# Antibody Fv variants against dihydrofolate reductase

The target is dihydrofolate reductase: MAHVIGDRVRTLVDAPAGWPGAASFPAGTEGTVSGLPVKPSTDYGVVLDGDPDQLPASYEPDEITAAD

The starting Fv, with heavy (HC) and light (LC) chains each numbered sequentially: VH: QVQLVQSGAEVKKPGASVKVSCKASGYQFAAYTLNWMRQAPGQGLEWMGWIIPHKPITKYADKFQGRVTFTLDTSISTAYMELSRLRSDDTAVYYCARIKWTRLAADYWGQGTLVTVSS VL: DVVMTQSPLSLPVTLGQPASISCRSSQSLLDSDGYTYLHWYLQKPGQSPQLLIYKVSNRFSGVPDRFSGSGSGTDFTLKISRVEAEDVGVYYCMQYSDDTYTFGQGTKLEIK

Backbone model:
């Protein structure tokens, strides 16, 4: 599946708290694609809804799907 | 290929500082955390800390707090580790590695940088 | 700090035989999110460490299925069902908790 910057996606895997004070984000969390893969990596950068720091996080194509 | 290419070996005297670079390619630099580790000759791996490029946010292992500084130049996808007030027991191979945040595991490592601290 | 203890520290193995490496933590690695961030690495002679297993039991891309990981809480095991010559090196467990990482001391696997 191909996504573009600005696309709305939904996660298919849980995302852990990665730093002090961070929240964990369950599978099904929506987010916005903020970065496209840089070959040979296939990972997207996604900013998750509810992340107070709005950090881009890496997701493989099979870890996200288009949001309904 | 996803690659982390580190700067070359360094020889330093006690009391000096060293700055090791780690240039990333083949992935979105800003979407991964970077770890720094070291390995003294014949010894095991030791975690030094991590940096999240976006803000940045850093965490240093207690042992290195006050002596180590992580910095970035995102325009060239490069991370730096600077260790000050070097001692002979800082002689080690220093590694950078990227962290996949959904796994919190270091999946790709640099080739290592030997830093030798001797009188 | 969480202390990670590996056993054995030295593991001579005959080619084609199984191998088992233990890693024990000083406190439970079960995170509040229900996951355990315990990973296994192989450092082949003269090389950087490479990821084998992440989050206890998940094989990293390209890792042969003769490698498996298991465990929970404080006790974790890496198994190699049939040791091959390319498996020689030092194996490390690595944990993440409380914003920090720590490694076990390493287990040197050799062909006897």

Every structure and every effect on binding here is a prediction model's judgment of the interface, not a measurement.

## The HC loops at target Trp19 and Gly35

With tyrosine in place of HC Ile52, the variant ranks lower than the starting design, which remains the parent. The isoleucine, in CDR-H2, rests against target Trp19 and Leu55. The model cannot place the tyrosine variant reliably, so it is only an inference that this hydrophobic spot suits a compact aliphatic side chain better than a large ring.

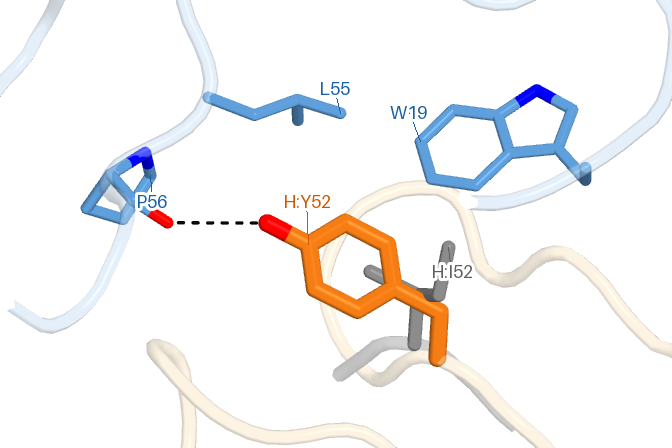
Tyrosine in place of HC Ile52 near target Trp19, Leu55 and Pro56, with the old side chain gray, the new one orange and target residues blue. These views use one predicted model apiece and draw its polar contacts as dashes; the description keeps to bonds found in a majority of the models.

Phenylalanine in place of HC Gln28, together with asparagine in place of HC Ile52, also scores below the parent. Gln28, in CDR-H1, hydrogen bonds to the backbone of target Gly35 and Leu36, which a phenyl ring cannot do, and asparagine makes position 52 polar. Either could hurt, and there is no dependable structure to consult.

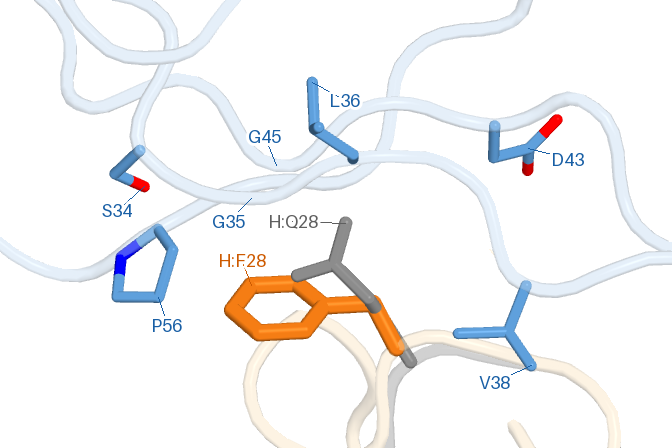
Phenylalanine in place of HC Gln28, with target Gly35, Leu36 and Asp43.

## CDR-L3 and CDR-H3

Glycine in place of LC Asp99 increases predicted affinity, and this variant becomes the parent. The aspartate in CDR-L3 lies against target Trp19 and Pro20, whereas glycine hardly reaches them. Less contact may be an advantage here because it takes a charged group away from nonpolar rings, or because glycine lets the loop relax.

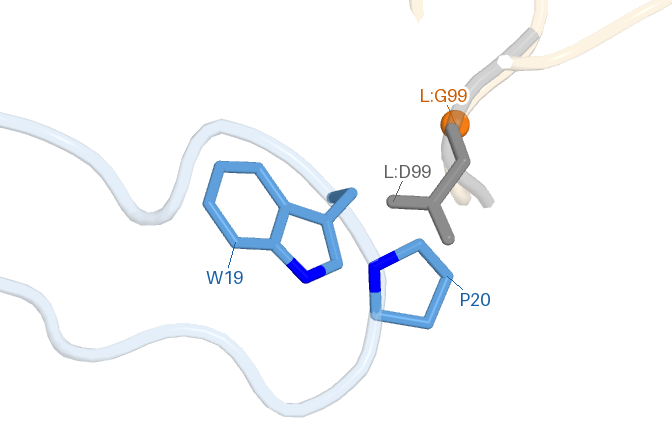
Glycine in place of LC Asp99, beside target Trp19 and Pro20.

Valine in place of LC Gly99 underperforms in silico, so glycine stays. Valine restores packing against target Trp19 and Pro20, this time without a charge. Since both an acidic and a hydrophobic side chain lose to glycine, the likelier preference is for space or backbone freedom.

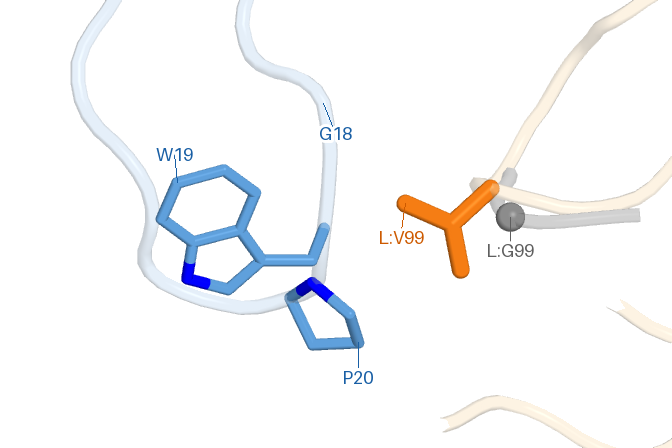
Valine in place of LC Gly99, beside target Gly18, Trp19 and Pro20.

Combining tyrosine in place of HC Thr102 with methionine in place of LC Gly99 gives a variant that ranks far lower. In the parent, Thr102 of CDR-H3 sits against target Tyr59, while Gly99 only grazes target Trp19 and Pro20. The variant has no trustworthy pose. Both mutations add bulk, so crowding is plausible, but neither can be blamed individually.

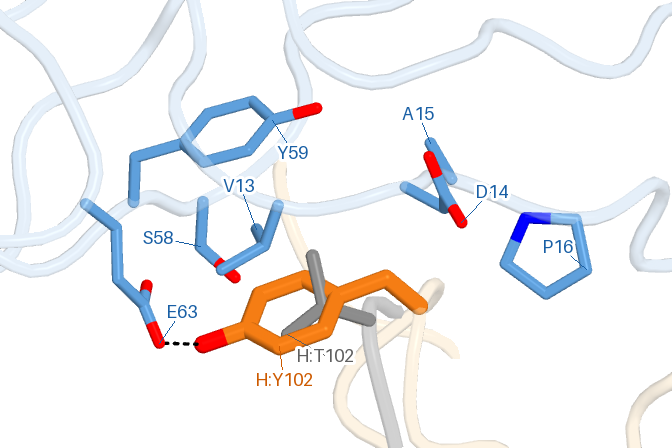
Tyrosine in place of HC Thr102, with target Val13, Tyr59 and Glu63.

## CDR-H1 and CDR-L1

Asparagine in place of HC Tyr32 scores about level with the parent and is not kept. Tyrosine hydrogen bonds to target Asp43 and leans on target Ser58, while asparagine only brushes Ser58. HC Ala31 also loses a hydrogen bond to that serine. However, HC Arg98 gains a salt bridge with target Asp43, which may compensate.

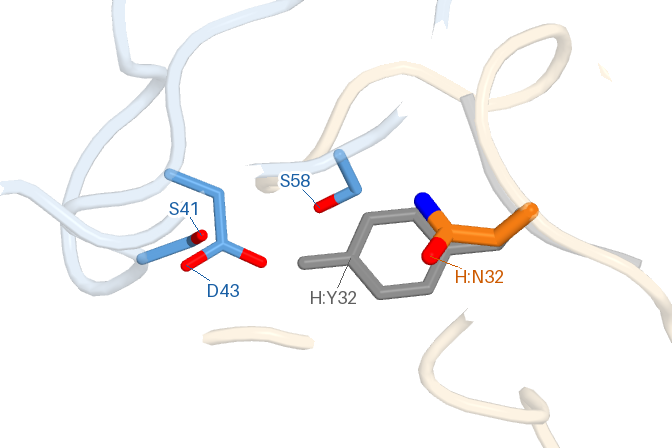
Asparagine in place of HC Tyr32, near target Ser41, Asp43 and Ser58.

Histidine in place of HC Ala31, paired with phenylalanine in place of LC Tyr37, outperforms the parent in silico, and both carry forward. Histidine keeps the main-chain hydrogen bond with the backbone of target Ser58, though another bond to that serine goes, and its packing shifts from target Ala57 to Gly45 and Pro56. Phenylalanine covers target Pro16 as tyrosine does. Elsewhere, HC Gln28 moves from target Gly35 to Val38, and LC Asp33 gains a hydrogen bond to target Ser24. The benefit cannot be assigned to either mutation alone.

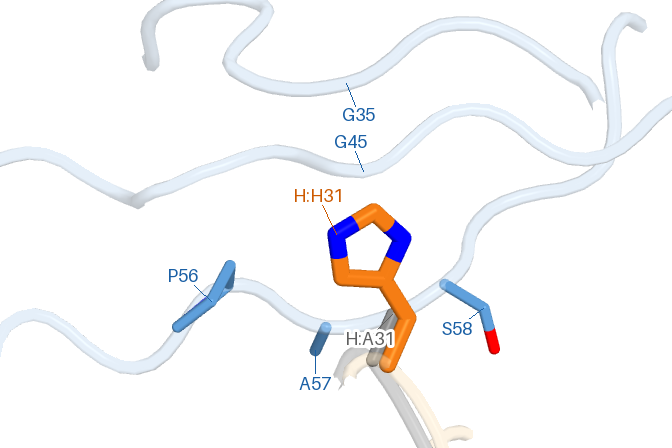
Histidine in place of HC Ala31, with target Gly45, Pro56, Ala57 and Ser58.

With tryptophan in place of HC Gly26 and alanine in place of HC His31, the variant ranks higher and takes over as parent. The indole adds packing against target Lys39 and Pro40, and the backbone at 26 still bonds to target Ser41. Alanine lies along target Pro56, Ala57 and Ser58. HC Gln28 returns to target Gly35, while HC Lys100 gives up target Asp43 and Glu60 and gains a hydrogen bond to Ser58. The new aromatic surface is an appealing explanation, but it is not tested alone.

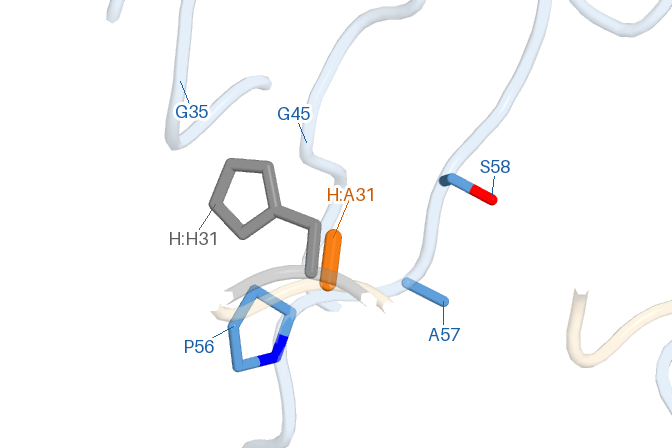
Alanine in place of HC His31, with target Gly45, Pro56, Ala57 and Ser58.

Arginine in place of HC Gln28 decreases predicted affinity. Glutamine touches target Gly35 and hydrogen bonds to the backbone of target Leu36. Arginine loses both interactions and lies against target Tyr44 instead. The shorter, neutral amide seems better matched to this stretch of backbone.

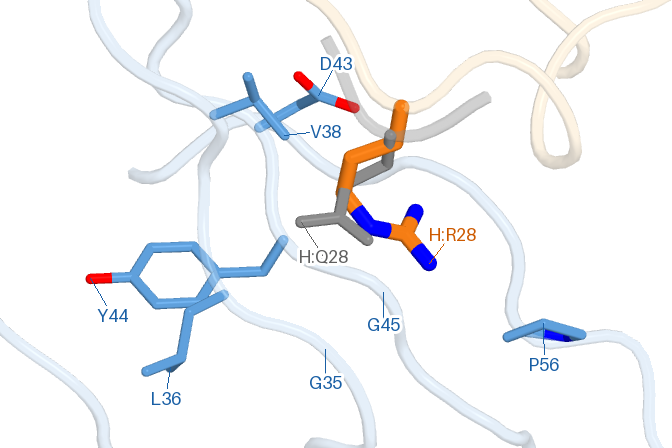
Arginine in place of HC Gln28, near target Gly35, Leu36 and Tyr44.

Isoleucine in place of HC Ala30 plus threonine in place of HC Ala31 scores above the parent, and both are kept. Ala30 scarcely reaches target Pro56, whereas isoleucine packs against its ring. Threonine preserves alanine's contacts with target Pro56, Ala57 and Ser58, including the backbone hydrogen bond, while HC Tyr32 loses its packing against target Asp43. Better coverage of the proline may explain the gain, though threonine could contribute too.

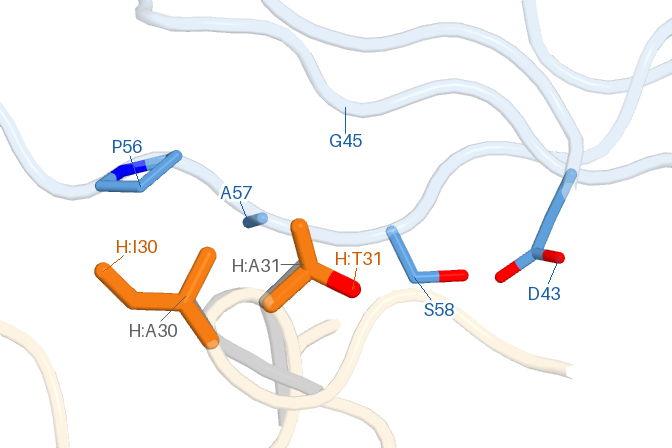
Isoleucine in place of HC Ala30 and threonine in place of HC Ala31, along target Pro56, Ala57 and Ser58.

## Target Asp14, Glu63 and Pro16

Arginine in place of LC Tyr35 leaves predicted affinity essentially unchanged, so the parent stands. Tyrosine hydrogen bonds to target Asp14 and packs against it and Pro16. Arginine forms a salt bridge with Asp14 but leaves the proline. Even with new hydrogen bonds from HC Thr102 to target Glu63 and from LC Tyr96 to the backbone of target Trp19, this looks like an even trade.

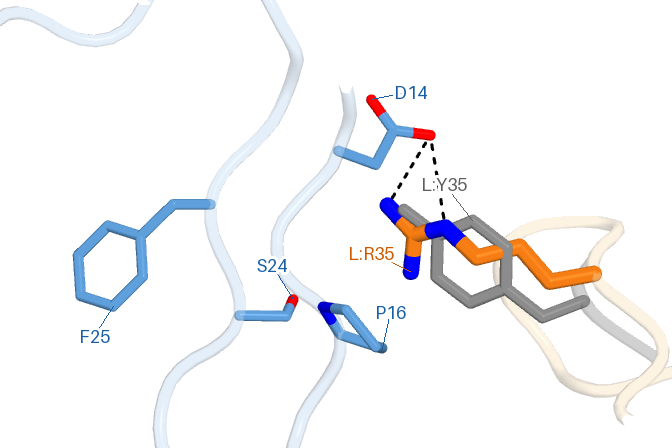
Arginine in place of LC Tyr35, near target Asp14 and Pro16.

Phenylalanine in place of HC Lys100 makes the Fv far less likely to bind, by the model. This CDR-H3 lysine hydrogen bonds to the backbone and side chain of target Ser58 and forms a salt bridge with target Glu63. Phenylalanine merely rests against target Glu60, and neighboring HC Trp101 loses its hold on target Pro16. The likely cost is a polar, acidic patch left without its positive partner.

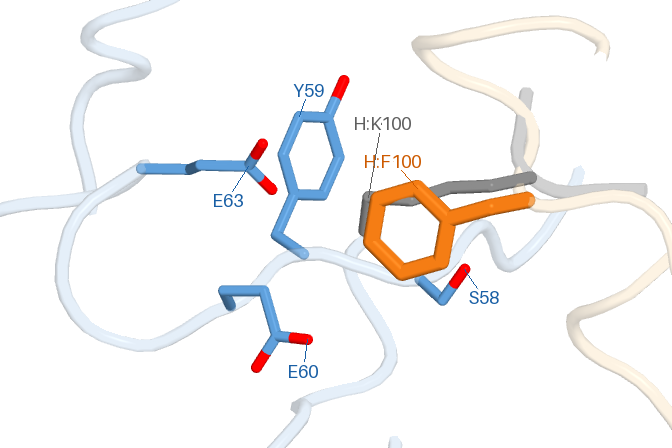
Phenylalanine in place of HC Lys100, with target Ser58, Glu60 and Glu63.

Tyrosine in place of LC Phe37, along with glutamate in place of LC Asp98, ranks about the same as the parent and is not adopted. Either ring covers target Pro16, and either acid only skims target Pro20. Unless the mutations offset each other, the hydroxyl at 37 and the side-chain length at 98 matter little.

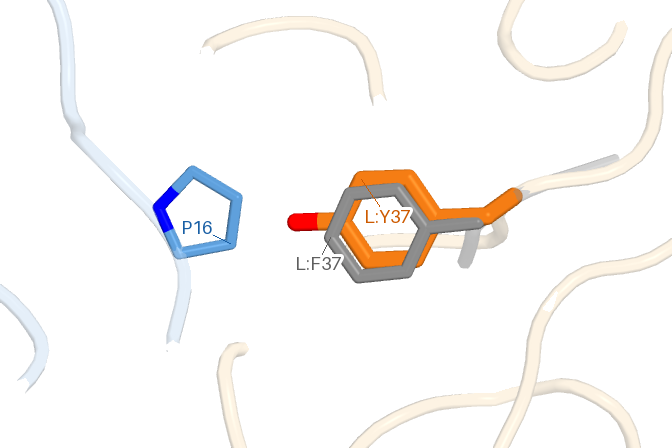
Tyrosine in place of LC Phe37, beside target Pro16.

## CDR-H2 and CDR-H1

A variant with aspartate in place of HC Ile52 and leucine in place of HC Ile57 scores far below the parent. Both positions still touch target Trp19, but hydrogen bonds disappear between HC Trp26 and target Ser41, HC Thr31 and target Ser58, and HC His54 and target Gln54. A carboxylate against the indole is the obvious suspect, consistent with the other losses when Ile52 is replaced, although leucine's different shape may share the blame.

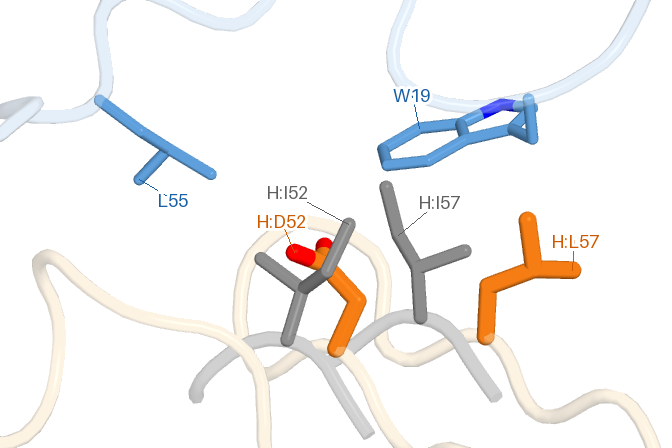
Aspartate in place of HC Ile52 and leucine in place of HC Ile57, with target Trp19 and Leu55.

With aspartate in place of HC Trp26 and proline in place of HC His54, predicted affinity decreases. Aspartate retains the contacts with target Pro40 and Ser41, though it offers much less nonpolar surface. Proline keeps target Leu55 but loses histidine's packing against target Pro56 and its hydrogen bond to the backbone of target Gln54. HC Trp101 also stops packing against target Pro16. Either mutation could account for the drop.

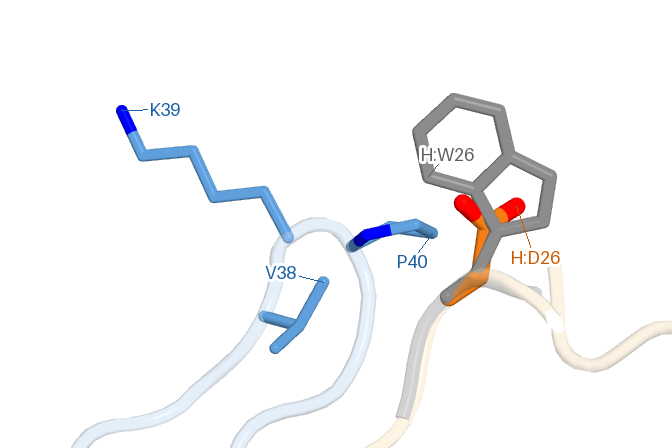
Aspartate in place of HC Trp26, near target Val38, Lys39 and Pro40.

Glycine in place of HC Lys55 performs on a par with the parent in silico, and lysine stays. The lysine packs against target Asp53 and forms a salt bridge with it, while glycine makes no lasting contact. This ion pair appears dispensable, perhaps because water competes well for both charges.

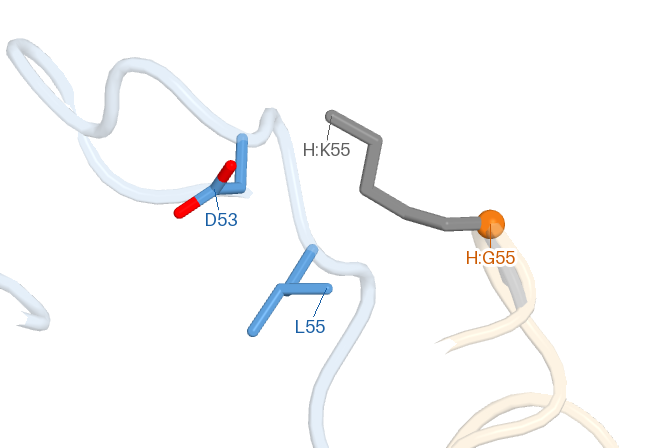
Glycine in place of HC Lys55, near target Asp53 and Leu55.

Tyrosine in place of HC Gln28 ranks far lower. In the parent, glutamine touches target Gly35 and bonds to the backbone of target Leu36 and Asp43. Tyrosine bonds to the backbone of target Gly35 and Leu36 and packs against Gly35, Tyr44 and Gly45, so its own contacts do not explain such a large drop. The ring may displace nearby loops, since HC Trp26 and His54 lose their hydrogen bonds to target Ser41 and Gln54, although HC Lys100 regains target Asp43 and Glu60.

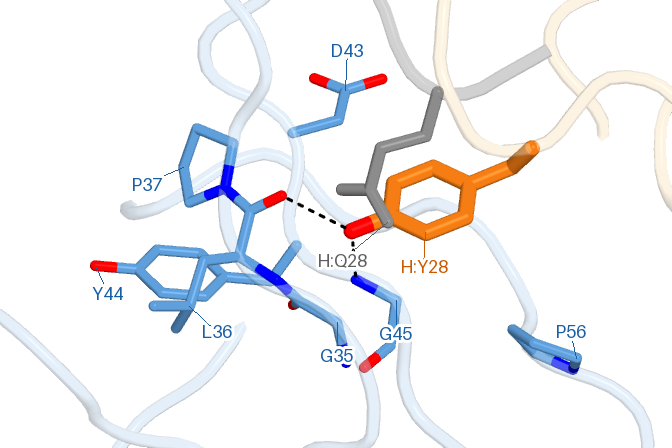
Tyrosine in place of HC Gln28, with target Gly35, Leu36, Tyr44 and Gly45.

## The whole interface

The best design has tryptophan in place of HC Gly26, isoleucine in place of HC Ala30, threonine in place of HC Ala31, phenylalanine in place of LC Tyr37 and glycine in place of LC Asp99. It ranks far higher than the start, and its interface is predicted with confidence.

Its sequence is: VH: QVQLVQSGAEVKKPGASVKVSCKASWYQFITYTLNWMRQAPGQGLEWMGWIIPHKPITKYADKFQGRVTFTLDTSISTAYMELSRLRSDDTAVYYCARIKWTRLAADYWGQGTLVTVSS VL: DVVMTQSPLSLPVTLGQPASISCRSSQSLLDSDGYTFLHWYLQKPGQSPQLLIYKVSNRFSGVPDRFSGSGSGTDFTLKISRVEAEDVGVYYCMQYSDGTYTFGQGTKLEIK

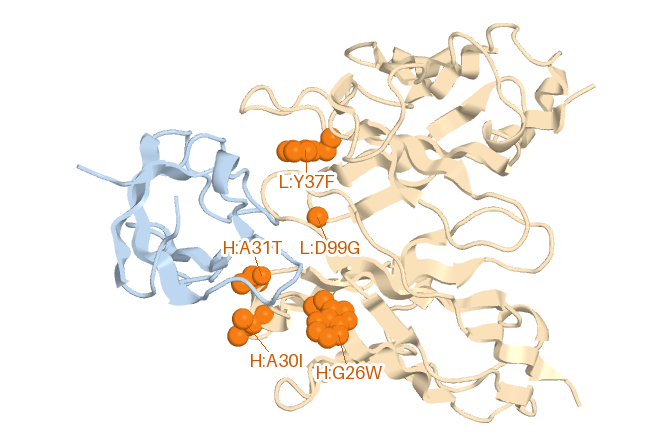
The final complex, with the target pale blue, the binder pale orange and side chains that differ from the start as orange spheres.

In CDR-H1, the predictions favor tryptophan at HC 26 over target Pro40, and isoleucine and threonine at HC 30 and 31 along target Pro56 to Ser58, although each comes from a paired mutation. HC 28 does best as glutamine, bonding to the target backbone. Every variant with arginine or an aromatic ring there ranks lower.

In CDR-H3, they favor lysine at HC 100, facing target Ser58 and Glu63, and strongly disfavor phenylalanine there. HC Trp101, never mutated, contacts a hydrophobic patch that includes target Phe25 and Leu48, and the small HC Thr102 fits against target Val13 and Tyr59. Around target Trp19, the preferred arrangement is isoleucine at HC 52 and 57 with glycine at LC 99. Polar or bulky replacements at HC 52 and added side chains at LC 99 are best avoided.

HC 32, HC 55 and LC 35 tolerate the replacements tried, and LC 37 appears to accept either phenylalanine or tyrosine. Overall, the model favors well-fitted nonpolar side chains on the target's prolines and Trp19, with the polar contacts of HC Gln28 and Lys100 intact. An extra contact or salt bridge does not by itself raise predicted affinity.